Researcher: A tryptophan in a loop stands out at this site on a glyoxalase/fosfomycin resistance/dioxygenase domain-containing protein from Actinomycetota.

The target sequence is: MNPALPARLPFMTTQAPTLTGISTVAIAVSDQDATKRLFEELGFETRFDGDVDVDFRWIGMAPPGGGTTLSVIATTDALPTGIDTGIRFITPDARAAHARLVDLGLRVGDLLDWPTAPLMFEFWDLDGNTMYVAEAE

The starting nanobody is: QLQLVESGGGLVQAGGSLRLSCTASGSTNLMGWFRQGPGKEREFVAYITVKSGSTYYADSVKGRFTISRDNAKNTLYLQMNSLKSEDTAVYYCAALYPSGFGLKQVWGKGTRVTVSS

A model of the two together, with the target as the first chain:
Amino acid sequence: MNPALPARLPFMTTQAPTLTGISTVAIAVSDQDATKRLFEELGFETRFDGDVDVDFRWIGMAPPGGGTTLSVIATTDALPTGIDTGIRFITPDARAAHARLVDLGLRVGDLLDWPTAPLMFEFWDLDGNTMYVAEAE
Amino acid sequence: QLQLVESGGGLVQAGGSLRLSCTASGSTNLMGWFRQGPGKEREFVAYITVKSGSTYYADSVKGRFTISRDNAKNTLYLQMNSLKSEDTAVYYCAALYPSGFGLKQVWGKGTRVTVSS
């Protein structure tokens, strides 16, 4: 018998992580309705679209069944457009997604087809915000 | 913008050898070779990481092609041995480097390799 075995074996649990997810990522835009329509064309649904305060409309969008939302916020001096957002979307088919974004008239970068990573590419929204797409299930 | 300049393409008999070169105008993290055969999509051939020198090859060229780099000259090489007719293609030098939160790729103009039987 090992006397060093603690009586706490029945009480040993792993703690849940302090942060359990990303609720939303945000972009600043000049025309919230136009950007909302763009992401509807990409299969996103509106989860929230309402005033949070006087003259402050918040739009939250996600694909069906998705958890993390894209927040579409009106640009201000403190929230500029045309930035590299770092936001990376998931698609099951990067070649099809690339073609779809081109068909919608957006500026789309080259498809990166290196064996080091899944298929991926960048695109720019209506305000020149840089975003990314990567292939995954 | 980073520029890549290839050389060394040409006509070679099957079973022969050829060495391609690519000089980069600036710093890169990853360099490689791609090729596009007649009527085909562009395909990956090989890459090398600039700092560690780790290499990776497409299955179709393993054992026949060797990728290497001269860091002092900022020059990428592809030694192609035991060439086959299916190796006929335009060969492109390519590089990946960080830009913003993503990766940017840059291509050379390509150099033609023709393998005759």
């Amino acid at each position: 018998m090992n006397p060093a075995l603690p009586a706490r074996l029945p009480f040993m649990t792993t703690q849940a992580p302090t942060l359990t997810g990303i609720s939303t990522v945000a972009i600043a835009v000049s025309d919230q309705d136009a950007t909302k329509r763009l992401f509807e064309e990409l299969g996103f649904e509106t989860r929230f679209d309402g005033d949070v305060d006087v003259d402050f409309r918040w739009i939250g969008m996600a694909p069906p069944g998705g958890g993390t939302t894209l927040s579409v916020i009106a640009t201000t001096d403190a929230l500029p457009t045309g930035i590299d957002t770092g936001i990376r979307f998931i698609t099951p088919d990067a070649r099809a997604a690339h073609a779809r974004l081109v068909d919608l008239g957006l500026r789309v970068g080259d498809l990166l087809d290196w064996p080091t990573a899944p298929l991926m590419f960048e695109f720019w929204d209506l305000d020149g915000n840089t975003m990314y797409v990567a292939e995954a299930e | 913008q980073l520029q890549l300049v290839e050389s060394g393409g040409g006509l070679v008999q099957a079973g022969g050898s050829l060495r391609l070169s690519c000089t980069a105008s600036g710093s890169t993290n990853l360099m490689g070779w791609f090729r596009q055969g007649p009527g085909k999509e562009r395909e990956f051939v090989a890459y090398i990481t600039v700092k560690s020198g780790s290499t990776y090859y497409a299955d179709s060229v393993k054992g026949r092609f060797t990728i290497s780099r001269d860091n002092a000259k900022n020059t990428l090489y592809l030694q192609m041995n035991s060439l086959k007719s299916e190796d006929t293609a335009v060969y492109y030098c390519a590089a990946l480097y960080p830009s913003g939160f993503g990766l940017k790729q840059v291509w050379g103009k390509g150099t033609r390799v023709t393998v005759s039987s």

How do they meet?

Modeller: Every structure and change in binding here is computed, not measured. Numbering is sequential, with no antibody scheme. The binder's Leu30, Phe34, Tyr47, Ala94 and Leu96 surround that tryptophan, target Trp114, and binder Gln105 hydrogen-bonds to it. The binder's Phe44, Tyr47 and Tyr56 meet target Pro115, while its Phe101 reaches a patch around target Asp84 and Tyr132. Each trial is compared with the template, the best design so far.

Researcher: Do isoleucine in place of Ala94 and tryptophan in place of Phe101 compromise binding?

Modeller: Yes, predicted binding suffers. Ala94, at the base of CDR3, touches target Trp114. Phe101 lies against target Asp84, Thr85, Gly86 and Tyr132, with a backbone hydrogen bond to that aspartate. Either larger side chain may crowd its site, but the variant has no reliable pose.

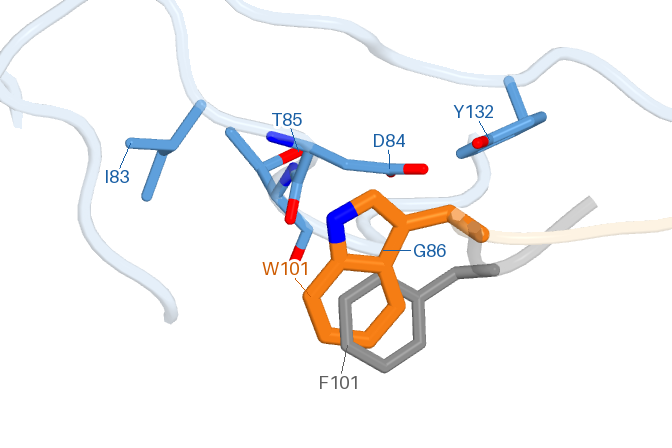
Tryptophan (new, orange) in place of Phe101 (old, gray), overlaid on the template's pose near target Asp84, Gly86 and Tyr132 (blue). Throughout, dashed lines are the polar contacts of just the one model drawn; only those that persist from model to model count as bonds in the text.

Researcher: Would methionine in place of Leu30, alanine in place of Tyr56 and isoleucine in place of Ala94 make binding worse or better?

Modeller: Worse, by prediction, with the pose uncertain. Alanine removes the ring that meets target Pro115, and the other mutations alter the surroundings of target Trp114. Any could be responsible.

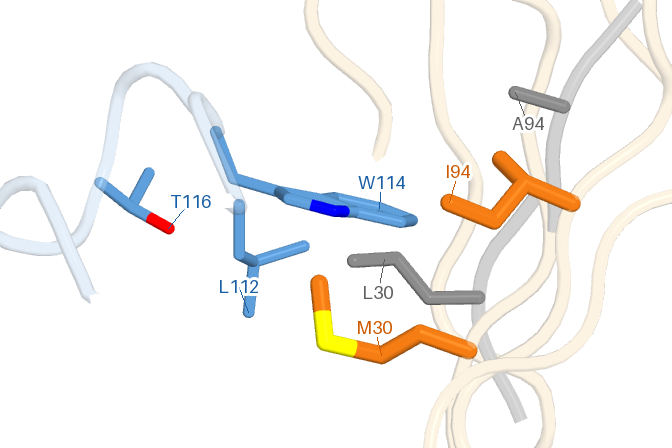
Methionine in place of Leu30 and isoleucine in place of Ala94, with target Leu112, Trp114 and Thr116.

Researcher: If isoleucine in place of Ala95 and leucine in place of Gln105 were the only differences, would binding remain the same?

Modeller: No, it is expected to decrease. Ala95 only grazes target Trp114, but Gln105 hydrogen-bonds to that residue and to the backbone of target Leu111. A leucine side chain cannot, which may matter, although the new contacts are unresolved.

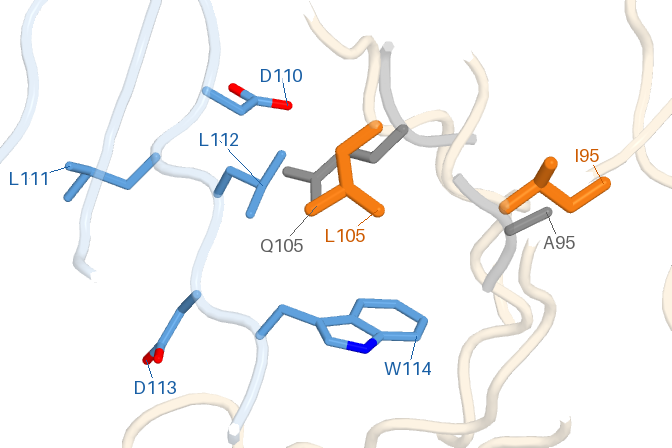
Leucine in place of Gln105 and isoleucine in place of Ala95, with target Asp110 through Trp114.

Researcher: Tell me whether leucine in place of Phe101 improves affinity.

Modeller: No, predicted affinity drops, and no dependable pose emerges. A flat ring probably covers target Gly86 and Tyr132 better than a smaller, branched side chain.

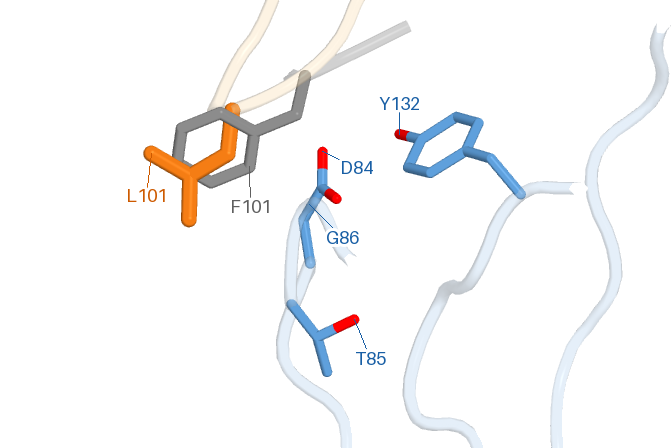
Leucine in place of Phe101, with target Asp84, Gly86 and Tyr132.

Researcher: Do phenylalanine in place of Leu96 and leucine in place of Ser99 compromise binding?

Modeller: Yes, modelled binding weakens. In CDR3, Leu96 rests against target Trp114, while Ser99 skims target Asp84 and Tyr132. Added bulk may fit poorly at either position, but there is no firm structure to check.

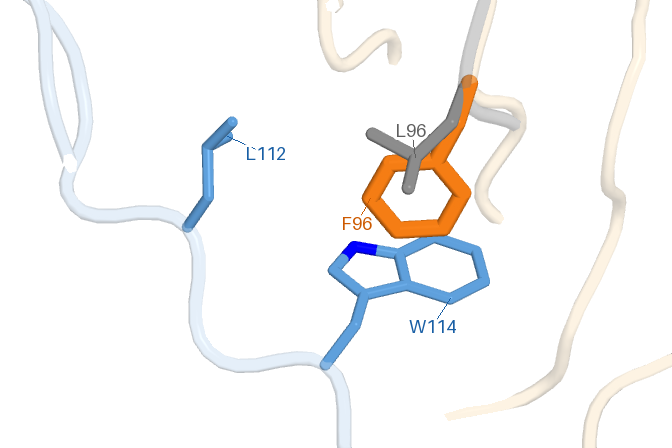
Phenylalanine in place of Leu96, overlaid on the template's pose beside target Leu112 and Trp114.

Researcher: Would isoleucine in place of Ala95 and methionine in place of Gln105 make binding worse or better?

Modeller: Worse, as computed, with no settled pose. Like leucine, methionine lacks the amide glutamine offers the target's tryptophan loop. Both variants also carry binder Ile95, however, so the cause stays open.

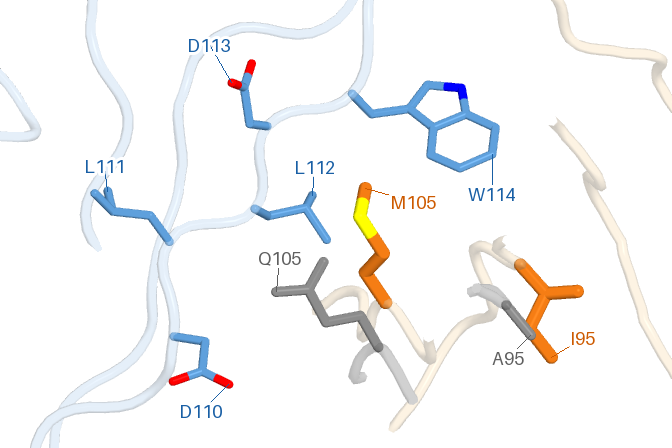
Methionine in place of Gln105 and isoleucine in place of Ala95, with target Asp110 through Trp114.

Researcher: If serine in place of Gly102 were the only difference, would binding remain the same?

Modeller: No, it is predicted to decrease. This glycine only brushes target Arg88 and Tyr132, and the serine cannot be placed reliably. CDR3 may need glycine's small size or backbone freedom here.

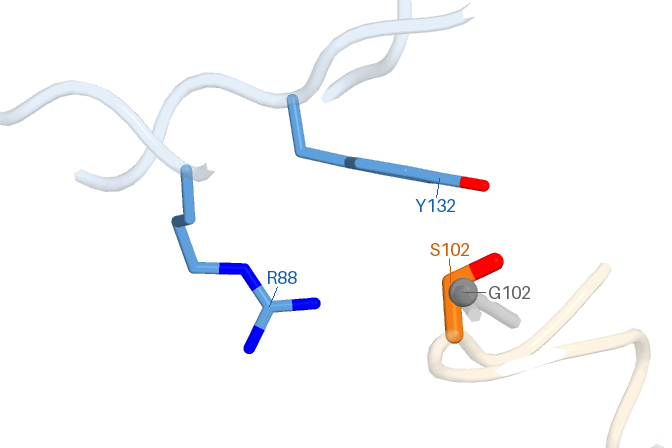
Serine in place of Gly102, overlaid on the template's pose near target Arg88 and Tyr132.

Researcher: Does tyrosine in place of Leu30 improve affinity?

Modeller: Yes, predicted affinity improves, and this becomes the template. Both side chains reach target Trp114 from CDR1, but a ring may suit the indole better. Elsewhere, binder Tyr47 trades packing for a hydrogen bond to target Thr116, which binder Tyr56 now touches. Binder Leu96 gains target Leu112, while binder Gln105 loses its bond to target Leu111. The benefit may partly reflect this resettling.

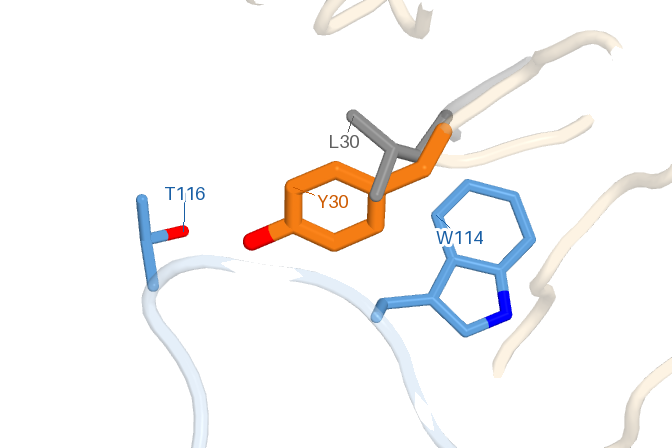
Tyrosine in place of Leu30, with target Trp114 and Thr116.

Researcher: Do proline in place of Tyr30, aspartate in place of Ser52 and histidine in place of Ser99 compromise binding?

Modeller: Yes, in the prediction they do. Pro30 still meets target Trp114, position 52 has no lasting contact, and His99 hardly reaches target Tyr132. Binder Phe101 gains a backbone hydrogen bond to that tyrosine, but binder Gln105 exchanges its bond to target Trp114 for packing. Losing that bond or the Tyr30 ring could explain the decline.

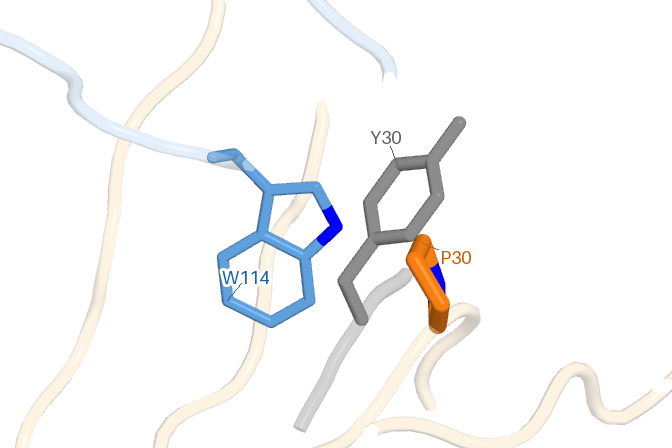
Proline in place of Tyr30, with target Trp114.

Researcher: Would aspartate in place of Phe101 and valine in place of Gly102 make binding worse or better?

Modeller: Far worse, as modelled, leaving no trustworthy pose. Aspartate gives up the ring's packing and may repel target Asp84, while valine may restrict the binder's loop.

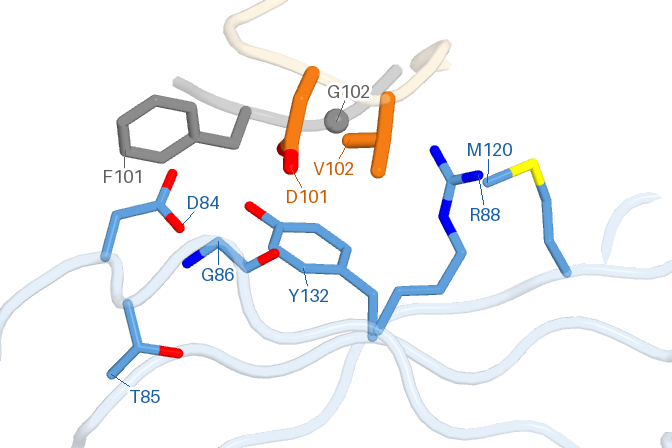
Aspartate in place of Phe101 and valine in place of Gly102, with target Asp84, Arg88 and Tyr132.

Researcher: With only serine in place of Ala95 and arginine in place of Phe101, would binding remain the same?

Modeller: No, it is expected to fall sharply. Arginine might seem a partner for target Asp84, but no convincing pose appears. The patch probably prefers a ring to a charge, though serine near target Trp114 could also contribute.

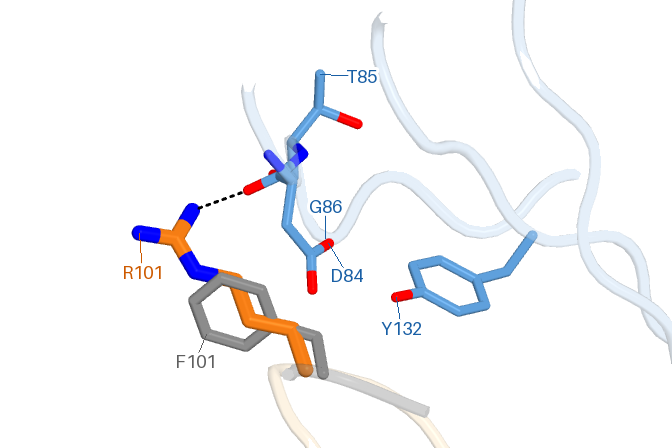
Arginine in place of Phe101, with target Asp84, Gly86 and Tyr132.

Researcher: Tell me whether serine in place of Pro98 and arginine in place of Lys104 improve affinity.

Modeller: Yes, computed affinity improves, and both enter the template. Arginine keeps lysine's packing and salt bridge with Glu122 on a target strand, while position 98 has no stable contact either way. The contacts don't explain the gain. Arginine may pair better with the carboxylate, or serine may relax CDR3.

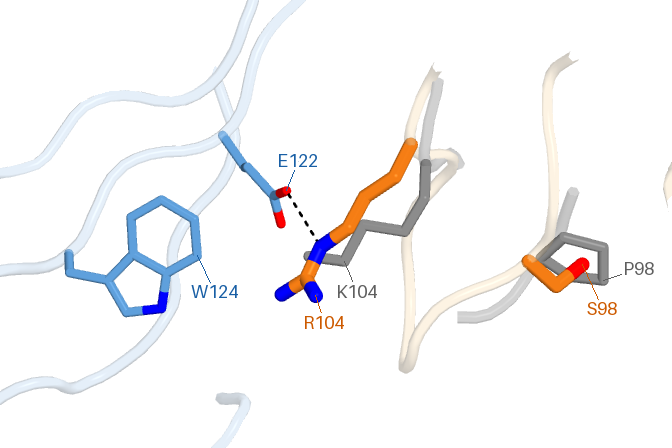
Arginine in place of Lys104 and serine in place of Pro98, with target Glu122 and Trp124.

Researcher: Do phenylalanine in place of Tyr47, leucine in place of Ala95 and phenylalanine in place of Leu96 compromise binding?

Modeller: Yes, predicted binding suffers greatly, and the pose is unclear. Tyr47, at the edge of CDR2, hydrogen-bonds to the target's Thr116 and Pro115 backbone. Phenylalanine lacks its hydroxyl, but crowding of target Trp114 by the other mutations is also plausible.

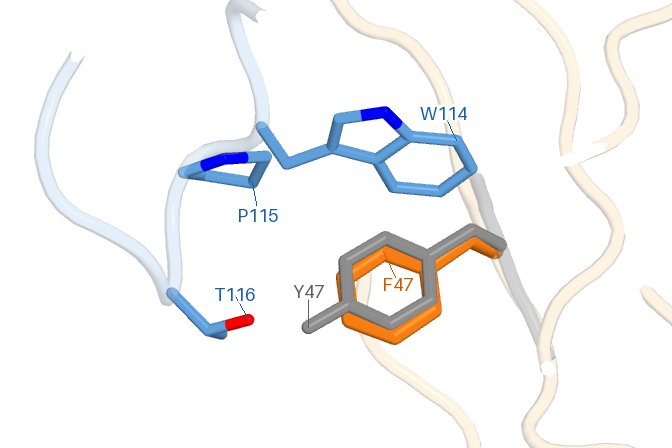
Phenylalanine in place of Tyr47, with target Trp114, Pro115 and Thr116.

Researcher: Would valine in place of Phe101 make binding worse or better?

Modeller: Far worse, by prediction. Valine still touches target Gly86 and Tyr132 and gains a backbone hydrogen bond to target Arg88, but loses both packing and bonding with target Asp84. It seems too short to span the patch.

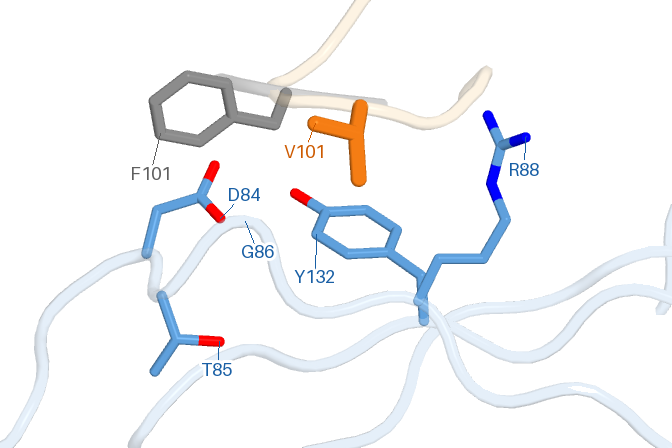
Valine in place of Phe101, with target Asp84, Gly86, Arg88 and Tyr132.

Researcher: If valine in place of Met31 and tyrosine in place of Gly102 were the only differences, would binding remain the same?

Modeller: No, a large decrease is predicted, without a clear pose. Met31 has only glancing contact with target Trp114. Like serine and valine, tyrosine may not fit at binder position 102, though the mutations' effects cannot be separated.

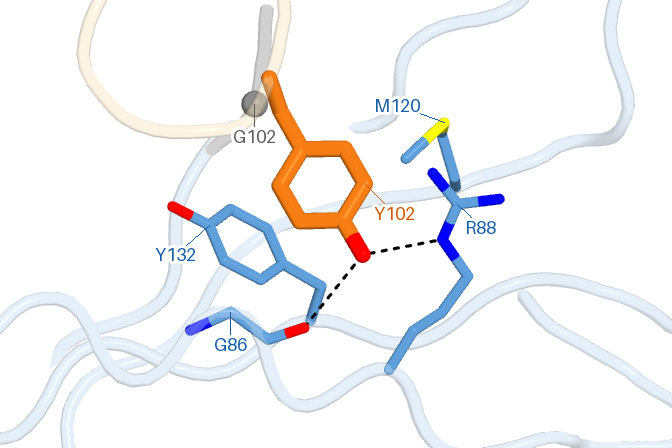
Tyrosine in place of Gly102, with target Arg88, Met120 and Tyr132.

Researcher: Do tyrosine in place of Gly32 and arginine in place of Gln105 improve affinity?

Modeller: No, modelled affinity drops steeply. Tyr32 presses against target Trp114, which glycine scarcely reaches, and bonds to the target's Pro115 backbone. Arg105 forms salt bridges with target Asp110 and Asp113. Yet target Trp114 loses its hydrogen bond with the glutamine and its packing with binder Tyr30 and Tyr47. The new contacts may displace a better arrangement.

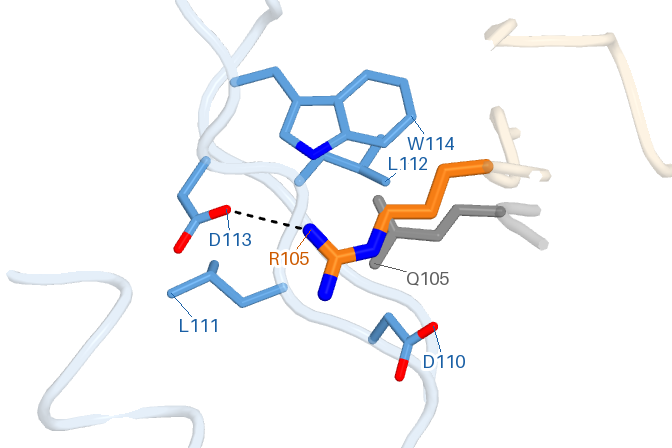
Arginine in place of Gln105, with target Asp110, Asp113 and Trp114.

Researcher: Do leucine in place of Tyr47, aspartate in place of Ser52 and tyrosine in place of Phe101 compromise binding?

Modeller: No, they are a predicted improvement, and all join the template. Leu47 loses tyrosine's hydrogen bonds but still lies against target Trp114 and Pro115. Asp52 makes no persistent contact. Tyr101 keeps phenylalanine's contacts, adding packing with target Thr85 and a backbone hydrogen bond to target Arg88. Binder Tyr56 and Gln105 gain packing with target Pro115 and Asp110, respectively. Fuller coverage by Tyr101 may help, but no mutation can be credited alone.

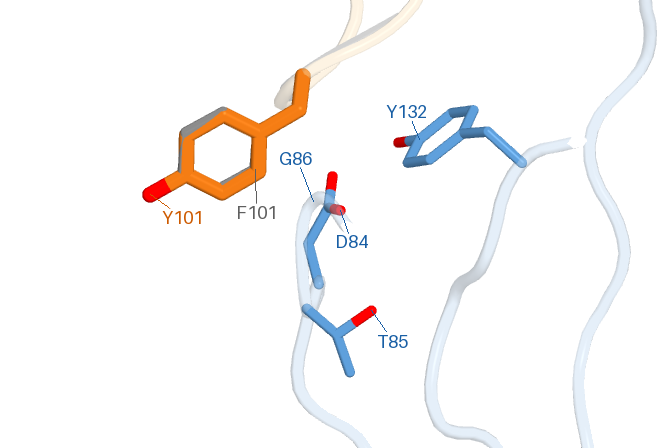
Tyrosine in place of Phe101, with target Asp84, Thr85, Gly86 and Tyr132.

Researcher: Which design ranks best overall?

Modeller: That one, with a confidently modelled interface and far better predicted binding than the start. It carries Tyr30, Leu47, Asp52, Ser98, Tyr101 and Arg104.

Its sequence is: QLQLVESGGGLVQAGGSLRLSCTASGSTNYMGWFRQGPGKEREFVALITVKDGSTYYADSVKGRFTISRDNAKNTLYLQMNSLKSEDTAVYYCAALYSSGYGLRQVWGKGTRVTVSS

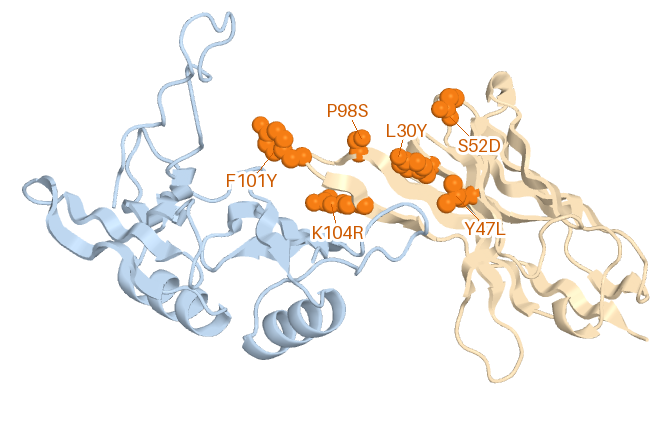
The whole final complex, with the target pale blue, the binder pale orange and side chains that differ from the start as orange spheres.

Researcher: What does this target want from a binder?

Modeller: The predictions favor a hydrophobic cradle for target Trp114 and Pro115, formed by the binder's aromatic Phe34, Phe44 and Tyr56 and aliphatic Leu47, Ala94 and Leu96. They also favor tyrosine at binder position 30, although it is not among the final contacts. Polar support comes from binder Gln105, hydrogen-bonded to target Asp110 and Trp114, and binder Arg104, paired with target Glu122.

At binder position 101 they favor tyrosine or phenylalanine, spanning target Asp84 and Tyr132, followed by glycine at 102. They argue against aliphatic or charged residues at 101, extra bulk at 32 or 94 through 96, and replacing Gln105, though all but the aliphatic warning rest on combined mutations.